# Editing a minibinder against a globin domain-containing protein

The target is a globin domain-containing protein from *Leptobrachium leishanense*.

Target sequence: MMSGSGSQLQLQDREKALVLGLWEKIAPQTETLGAEVLSRMIRVFPETRAYFGKLDMIPTSSDLQTQGGILLEALGDAIKNYVNLHELLTTLPELHMKTISVIHEHHMPVLLCIQIVLASHFPSDFNTKMNISWTKFLKEVADIISEHQNSSKSGECEPTPPDDSV

Starting binder sequence: MKLFDAAYKQMEFLQKKHPDNSAEFVKELAKILDENGEDEEKVIELMKKFFKKVGLSEDDLKELEGIVAFLRKKANQ

In silico complex, binder last:
């Protein structure tokens, strides 16, 4: 299958190694760091609560740990299986896809929340090459998710106003 | 809270314009948010002070201020 929008943003081997290397430090604490990512995002953009505790529910600390863990574990799976990234992200169960869709382009602040958490907890590792590599990776994930969701919704979705991604 | 969109757009501009300093910019934003994250206006003020401290050009400062002004107007609509 031809890859979608993500083929133009493919990580070089060095960039993949950087992302994976930092992921190995994230892996033992995905629920803790993931909860911090989501807590920061929800404080800034309260409407994003809908992605994590089902609609109409205020997430608890336990909800944030569970959903944040799912988010960061999915990113870990993505970098570990980078050669099959598009297939991985387009075959996820709907519930997991809903969790990671927060990375979607029109929710651009989540990328920054992830970068902030990485910079805060791993300052010695978080140099310019690391930041660029993680940014490129997260944008590729976001693009694939956006393409998949738009294809799934285009026959069922009503027209919407322009989003704030511009 | 829409003003944190402004901080993201400012970081995107800075990472593109000054890639050698990108991690420094994110680290400073992280510190400012950790210390002041409930107060959007203070975050913007402190980011502006940081941009001047690191010696960004007047053209860069104007662009960064323009980002805040645009997004402030959008958030009030």
């Amino acid at each position: 299958m031809m890859s979608g929008s993500g083929s133009q943003l493919q990580l070089q081997d060095r960039e993949k190694a950087l992302v994976l290397g930092l992921w190995e430090k994230i892996a033992p604490q995905t629920e803790t760091l993931g909860a911090e990512v989501l807590s920061r995002m929800i404080r800034v953009f309260p409407e994003t609560r809908a992605y994590f505790g089902k609609l109409d529910m205020i997430p608890t600390s336990s909800d944030l740990q569970t959903q944040g863990g799912i988010l960061l574990e999915a990113l870990g799976d993505a970098i570990k299986n980078y050669v099959n990234l598009h297939e991985l992200l387009t075959t996820l169960p709907e519930l997991h896809m809903k969790t990671i869709s927060v990375i979607h382009e029109h929710h651009m602040p989540v990328l920054l929340c992830i970068q902030i958490v990485l910079a805060s907890h791993f300052p010695s590792d978080f140099n310019t090459k690391m930041n660029i590599s993680w940014t490129k990776f997260l944008k590729e994930v976001a693009d694939i998710i956006s393409e998949h969701q738009n294809s799934s919704k285009s026959g069922e979705c009503e027209p919407t106003p322009p989003d704030d991604s511009v | 809270m829409k003003l944190f969109d402004a901080a993201y757009k400012q970081m995107e501009f800075l990472q593109k314009k000054h890639p050698d300093n990108s991690a420094e910019f994110v680290k400073e934003l992280a510190k400012i948010l950790d210390e002041n994250g409930e107060d959007e206006e203070k975050v913007i003020e402190l980011m502006k002070k940081f941009f001047k401290k690191v010696g960004l050009s007047e053209d860069d400062l104007k662009e960064l201020e323009g980002i805040v002004a645009f997004l402030r107007k959008k958030a009030n609509q």

None of these binders has been made or assayed; all structures and binding effects are predictions.

## E12V/A23Q/L29A/A30V

According to the structural model, E12V/A23Q/L29A/A30V greatly decreases binding. In the parent sequence, Ala23 rests against target Phe126 and Asn127, while binder Leu29 covers target Leu112 and Ile116. Shortening the leucine may remove hydrophobic packing, but the variant cannot be placed reliably, so its contacts are unknown.

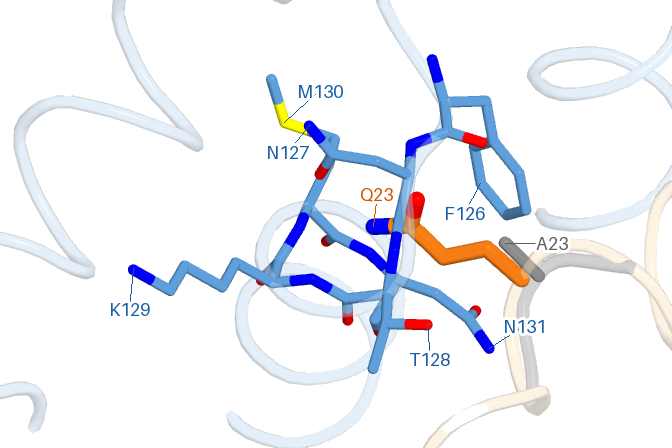
A23Q, overlaid on the parent pose near target Phe126, Asn127 and Asn131, with the old side chain gray, the new one orange and target residues blue. Each close-up shows one of several predicted models, with close polar atoms joined by dashes; the text goes by what most predictions agree on, which may be fewer bonds.

## Q15F/P19L

After Q15F/P19L, the binder likely binds much more loosely. Binder Gln15 and the backbone of Pro19 originally hydrogen-bond to target Asn131 and Thr128, respectively. A phenyl ring cannot replace the glutamine's bond, a possible cause, although no dependable pose emerges to confirm it.

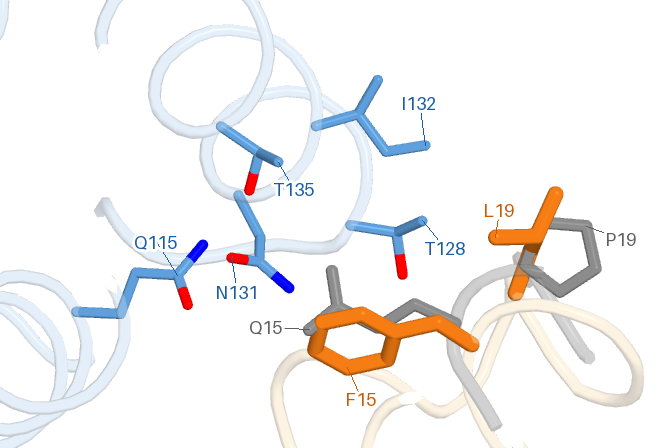
Q15F/P19L near target Thr128, Asn131 and Thr135.

## Q15N/A23Y/A30M/K74N

Introducing Q15N/A23Y/A30M/K74N sharply lowers predicted affinity. The variant's placement is uncertain. Asparagine may be too short to reach target Asn131, and the bulky replacements for alanine may crowd target Phe126 and Ile116.

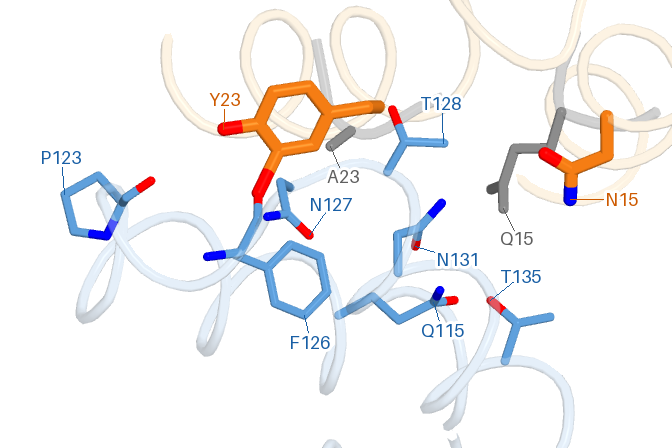
A23Y and Q15N near target Phe126, Asn127 and Asn131.

## F4Y/E38S

If we introduce F4Y/E38S, we expect much tighter binding. Binder Phe4 packs against target Val44, whereas Tyr4 also reaches target Pro109, Leu112 and Cys113. Binder Ser38 gives up the glutamate's salt bridge to target Arg43, and binder Gln15 gains a hydrogen bond to target Thr135. Fuller coverage of the nonpolar patch plausibly contributes, though neither edit is tried alone. This variant becomes the parent sequence.

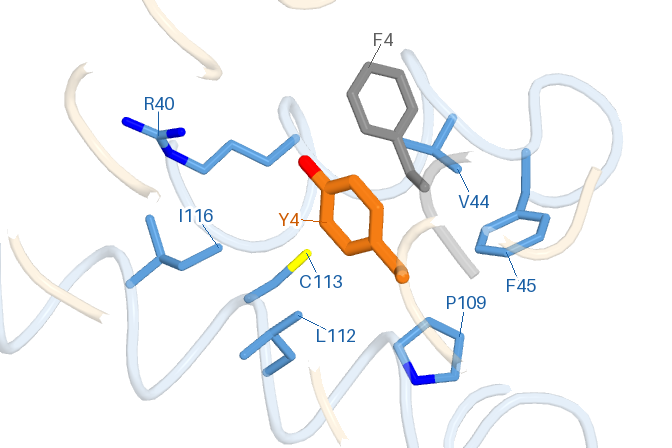
F4Y among target Val44, Pro109, Leu112 and Cys113.

## S22Q/L29R/A30G/D34Y

In the model, S22Q/L29R/A30G/D34Y greatly weakens binding. With no trustworthy pose, the causes can only be inferred. L29R puts a charge where leucine meets target Leu112 and Ile116, D34Y removes the acid paired with target Arg40, and glycine tends to destabilize helices.

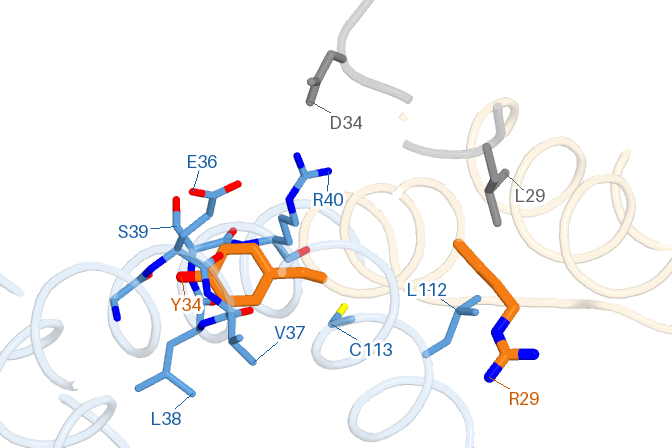
L29R and D34Y, overlaid on the parent pose near target Arg40 and Leu112.

## Y4K/S22A/A30F/L33Q

After Y4K/S22A/A30F/L33Q, binding is likely far looser. The edits remove the binder's Tyr4 ring from the nonpolar patch, along with the Ser22 hydroxyl that bonds to target Asn131. Either loss could matter, but the new complex is too uncertain to interpret.

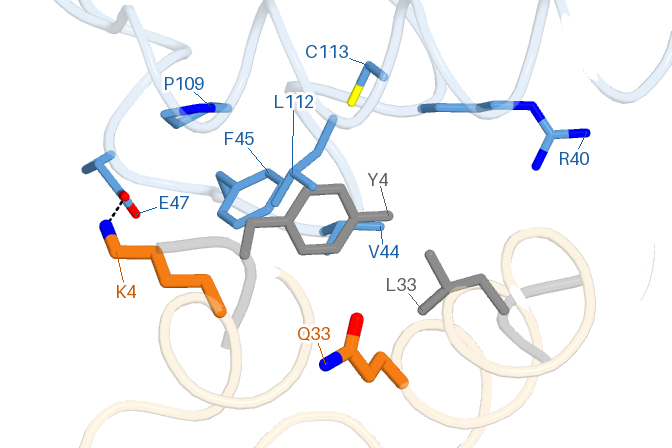
Y4K and L33Q near target Val44, Pro109 and Leu112.

## S22V/L33M

Introducing S22V/L33M decreases predicted affinity. Binder Val22 lies against target Thr128 and Asn131 but lacks serine's hydrogen bond to the latter. Binder Met33 finds no lasting partner, where leucine grazes target Ile116. A new salt bridge from binder Lys2 to target Glu47 apparently fails to compensate.

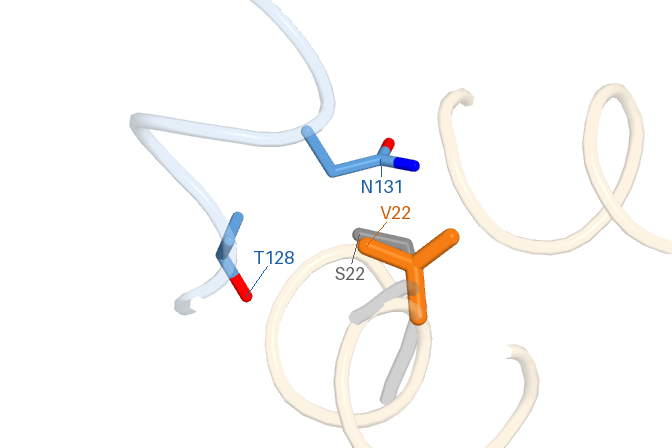
S22V beside target Thr128 and Asn131.

## E12A/S22T/L29M/A30V

With E12A/S22T/L29M/A30V, we expect much looser binding. Binder Thr22 only brushes target Asn131, and binder Met29 loses leucine's packing against target Leu112 and Ile116. The binder shifts, and its Tyr4 and Tyr8 also lose contacts, suggesting a disturbance across the hydrophobic face.

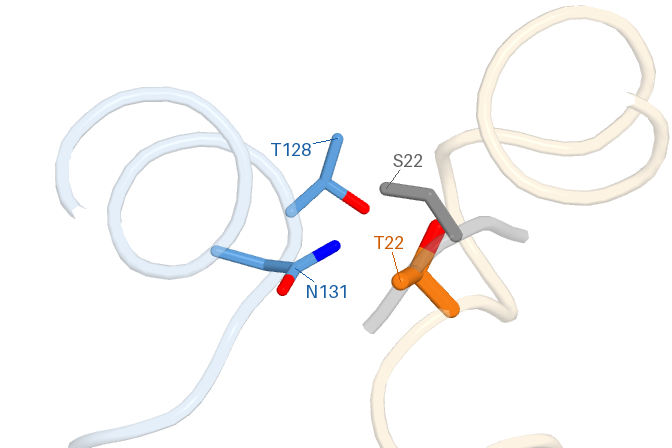
S22T beside target Thr128 and Asn131.

## Q15K/L33M

According to the model, Q15K/L33M strongly decreases binding. Binder Gln15 hydrogen-bonds to target Asn131 and Thr135; lysine keeps only the Thr135 bond. An amide, which both donates and accepts hydrogen bonds, may suit this neutral polar site better. Binder Met33 makes only glancing contact, though its contribution cannot be separated.

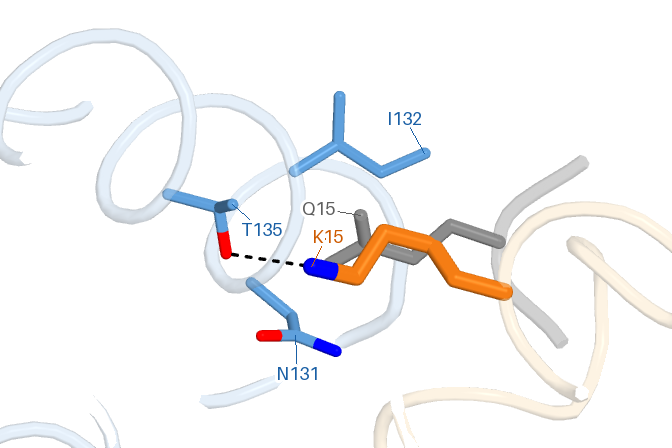
Q15K beside target Asn131, Ile132 and Thr135.

## K27R/L29M

After K27R/L29M, the binder likely binds far more weakly. Binder Lys27 hydrogen-bonds to the target backbone at Pro123 and Phe126, whereas arginine retains only the Phe126 bond. Binder Met29 scarcely reaches target Ile116. The pose shifts, as in the earlier L29M variant, suggesting that branched leucine helps seat the helix.

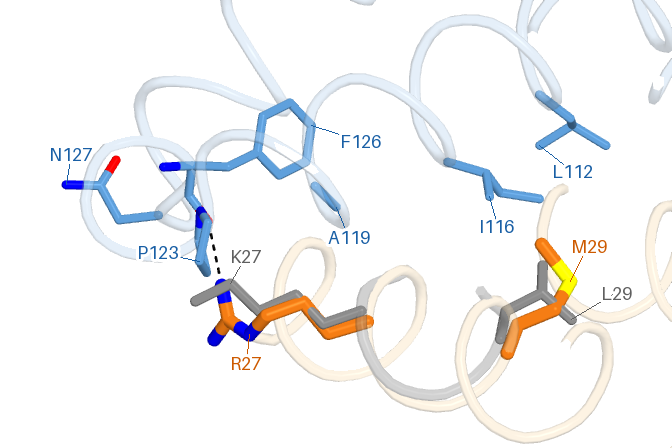
K27R/L29M near target Leu112, Ile116, Pro123 and Phe126.

## Y4F/K16M

Introducing Y4F/K16M leaves predicted affinity about the same. Binder Phe4 keeps the tyrosine's partners and adds target Phe45 and Ile116, while binder position 16 has no persistent contact either way. The hydroxyl thus seems dispensable, which cautions against crediting the earlier gain to F4Y alone. The parent sequence keeps Tyr4 and Lys16.

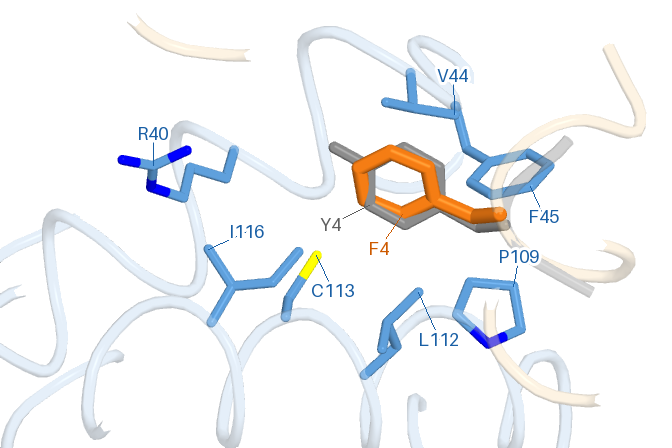
Y4F among target Val44, Phe45, Leu112 and Ile116.

## D5E/M11S/K16E/V26Y

If we introduce D5E/M11S/K16E/V26Y, the prediction is much looser binding. Binder Glu5 loses the aspartate's contacts with target Met108 and Pro109. Binder Tyr26 trades valine's contacts with target Ala119 and Phe126 for Leu112 and Asn131. Its large ring may displace binder Leu29, which no longer packs against target Leu112.

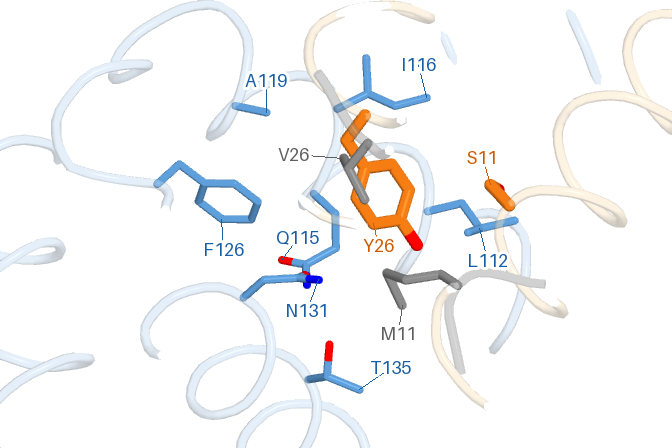
V26Y and M11S near target Leu112, Gln115 and Ile116.

## Y4W/E12D/A23M/K27R

The model indicates that Y4W/E12D/A23M/K27R decreases binding. Binder Trp4 adds contacts with target Phe45 and Ile116, and binder Met23 and Arg27 also gain partners. However, binder Pro19 and Ser22 lose their hydrogen bonds to target Thr128 and Asn131. These mixed changes do not clearly explain the result.

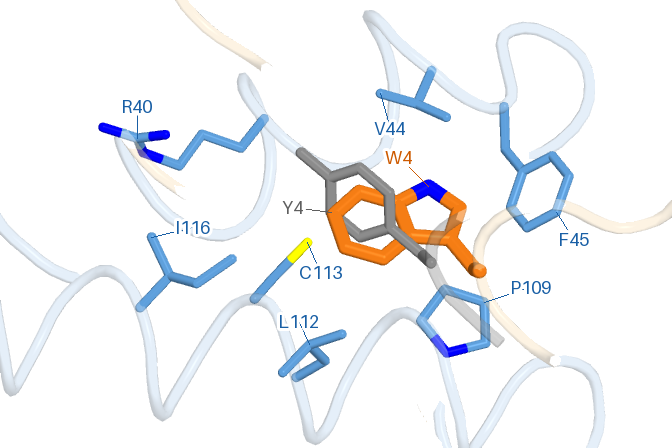
Y4W among target Val44, Phe45, Leu112 and Ile116.

## Y4I/Y8I/A23V/L29G

After Y4I/Y8I/A23V/L29G, the binder likely binds much less tightly. Binder Ile4 gains target Phe45 but loses Val44 and Cys113, binder Ile8 loses target Leu111, and binder Gly29 has no side chain to offer target Leu112 and Ile116. Reduced hydrophobic burial is a plausible cause.

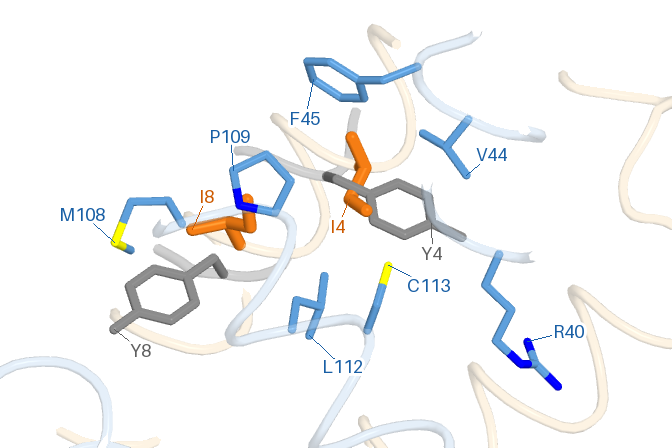
Y4I and Y8I near target Phe45, Met108 and Leu112.

## Y8H/M11N/Q15R/A23G

Introducing Y8H/M11N/Q15R/A23G greatly reduces computed affinity. Binder His8 loses tyrosine's packing against target Leu111 and Leu112. Binder Arg15 forfeits glutamine's hydrogen bonds and sits near target Lys139, where the like charges probably repel.

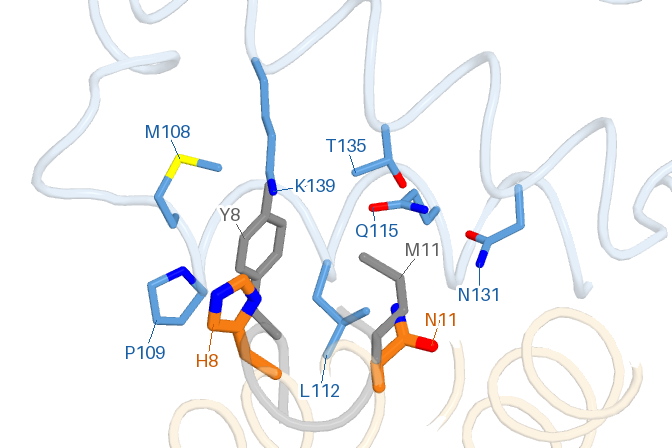
Y8H and M11N near target Met108, Leu112 and Asn131.

## A7M/A23V/V26L/L33M

With A7M/A23V/V26L/L33M, we expect tighter binding. Previously marginal positions now engage: binder Met7 packs against target Phe45 and Leu112, and binder Met33 against target Val44, Phe45 and Ile116. Binder Val23 meets target Asn131 in place of Phe126 and Asn127, while binder Leu26 retains only target Gln115.

Since L33M also occurs in variants predicted to bind more weakly, any benefit seems to depend on context, perhaps on both methionines gathering around target Phe45. All these edits are carried forward.

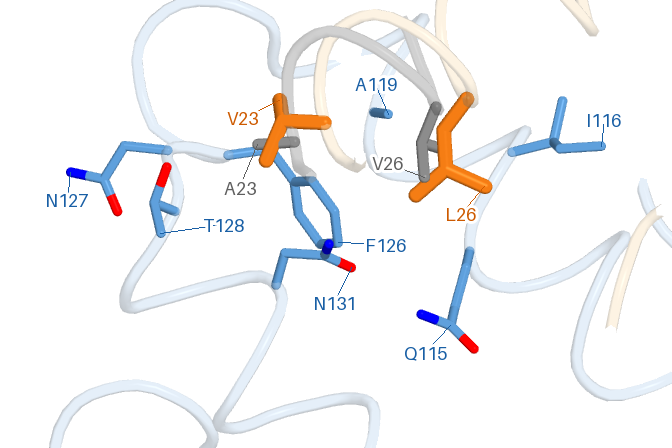
V26L and A23V near target Gln115, Phe126 and Asn131.

## The resulting design

The best design overall carries F4Y/A7M/A23V/V26L/L33M/E38S. Its interface is confidently modelled, and it is predicted to bind far better than the starting binder.

Final sequence: MKLYDAMYKQMEFLQKKHPDNSVEFLKELAKIMDENGSDEEKVIELMKKFFKKVGLSEDDLKELEGIVAFLRKKANQ

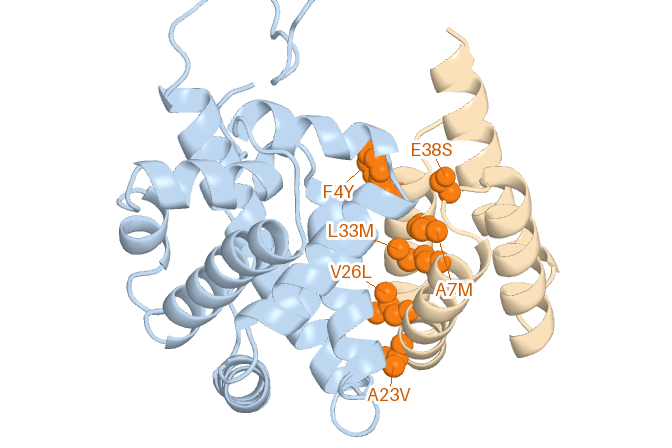
The final complex, with the target pale blue, the binder pale orange and side chains that differ from the start as orange spheres.

## What this target wants from a binder

The predictions favor hydrophobic coverage of target Val44, Phe45, Met108, Pro109, Leu112 and Ile116. The binder supplies it with tyrosine or phenylalanine at position 4, tyrosine at 8, leucine at 29 and, in combination, methionines at 7 and 33.

Around this patch, the favored design keeps binder Gln15 hydrogen-bonded to target Thr135 and binder Lys27 against target Ala119 and Pro123. Acids complement the basic rim: binder Asp34 pairs with target Arg40 and Arg43, and binder Glu12 with target Lys139.

The predictions disfavor every variant that replaces binder Gln15, Ser22, Lys27, Leu29 or Ala30, as well as those that put a positive charge at position 4 or a large aromatic ring at 23 or 26. Because the edits always come in groups, these preferences for individual positions remain inferences.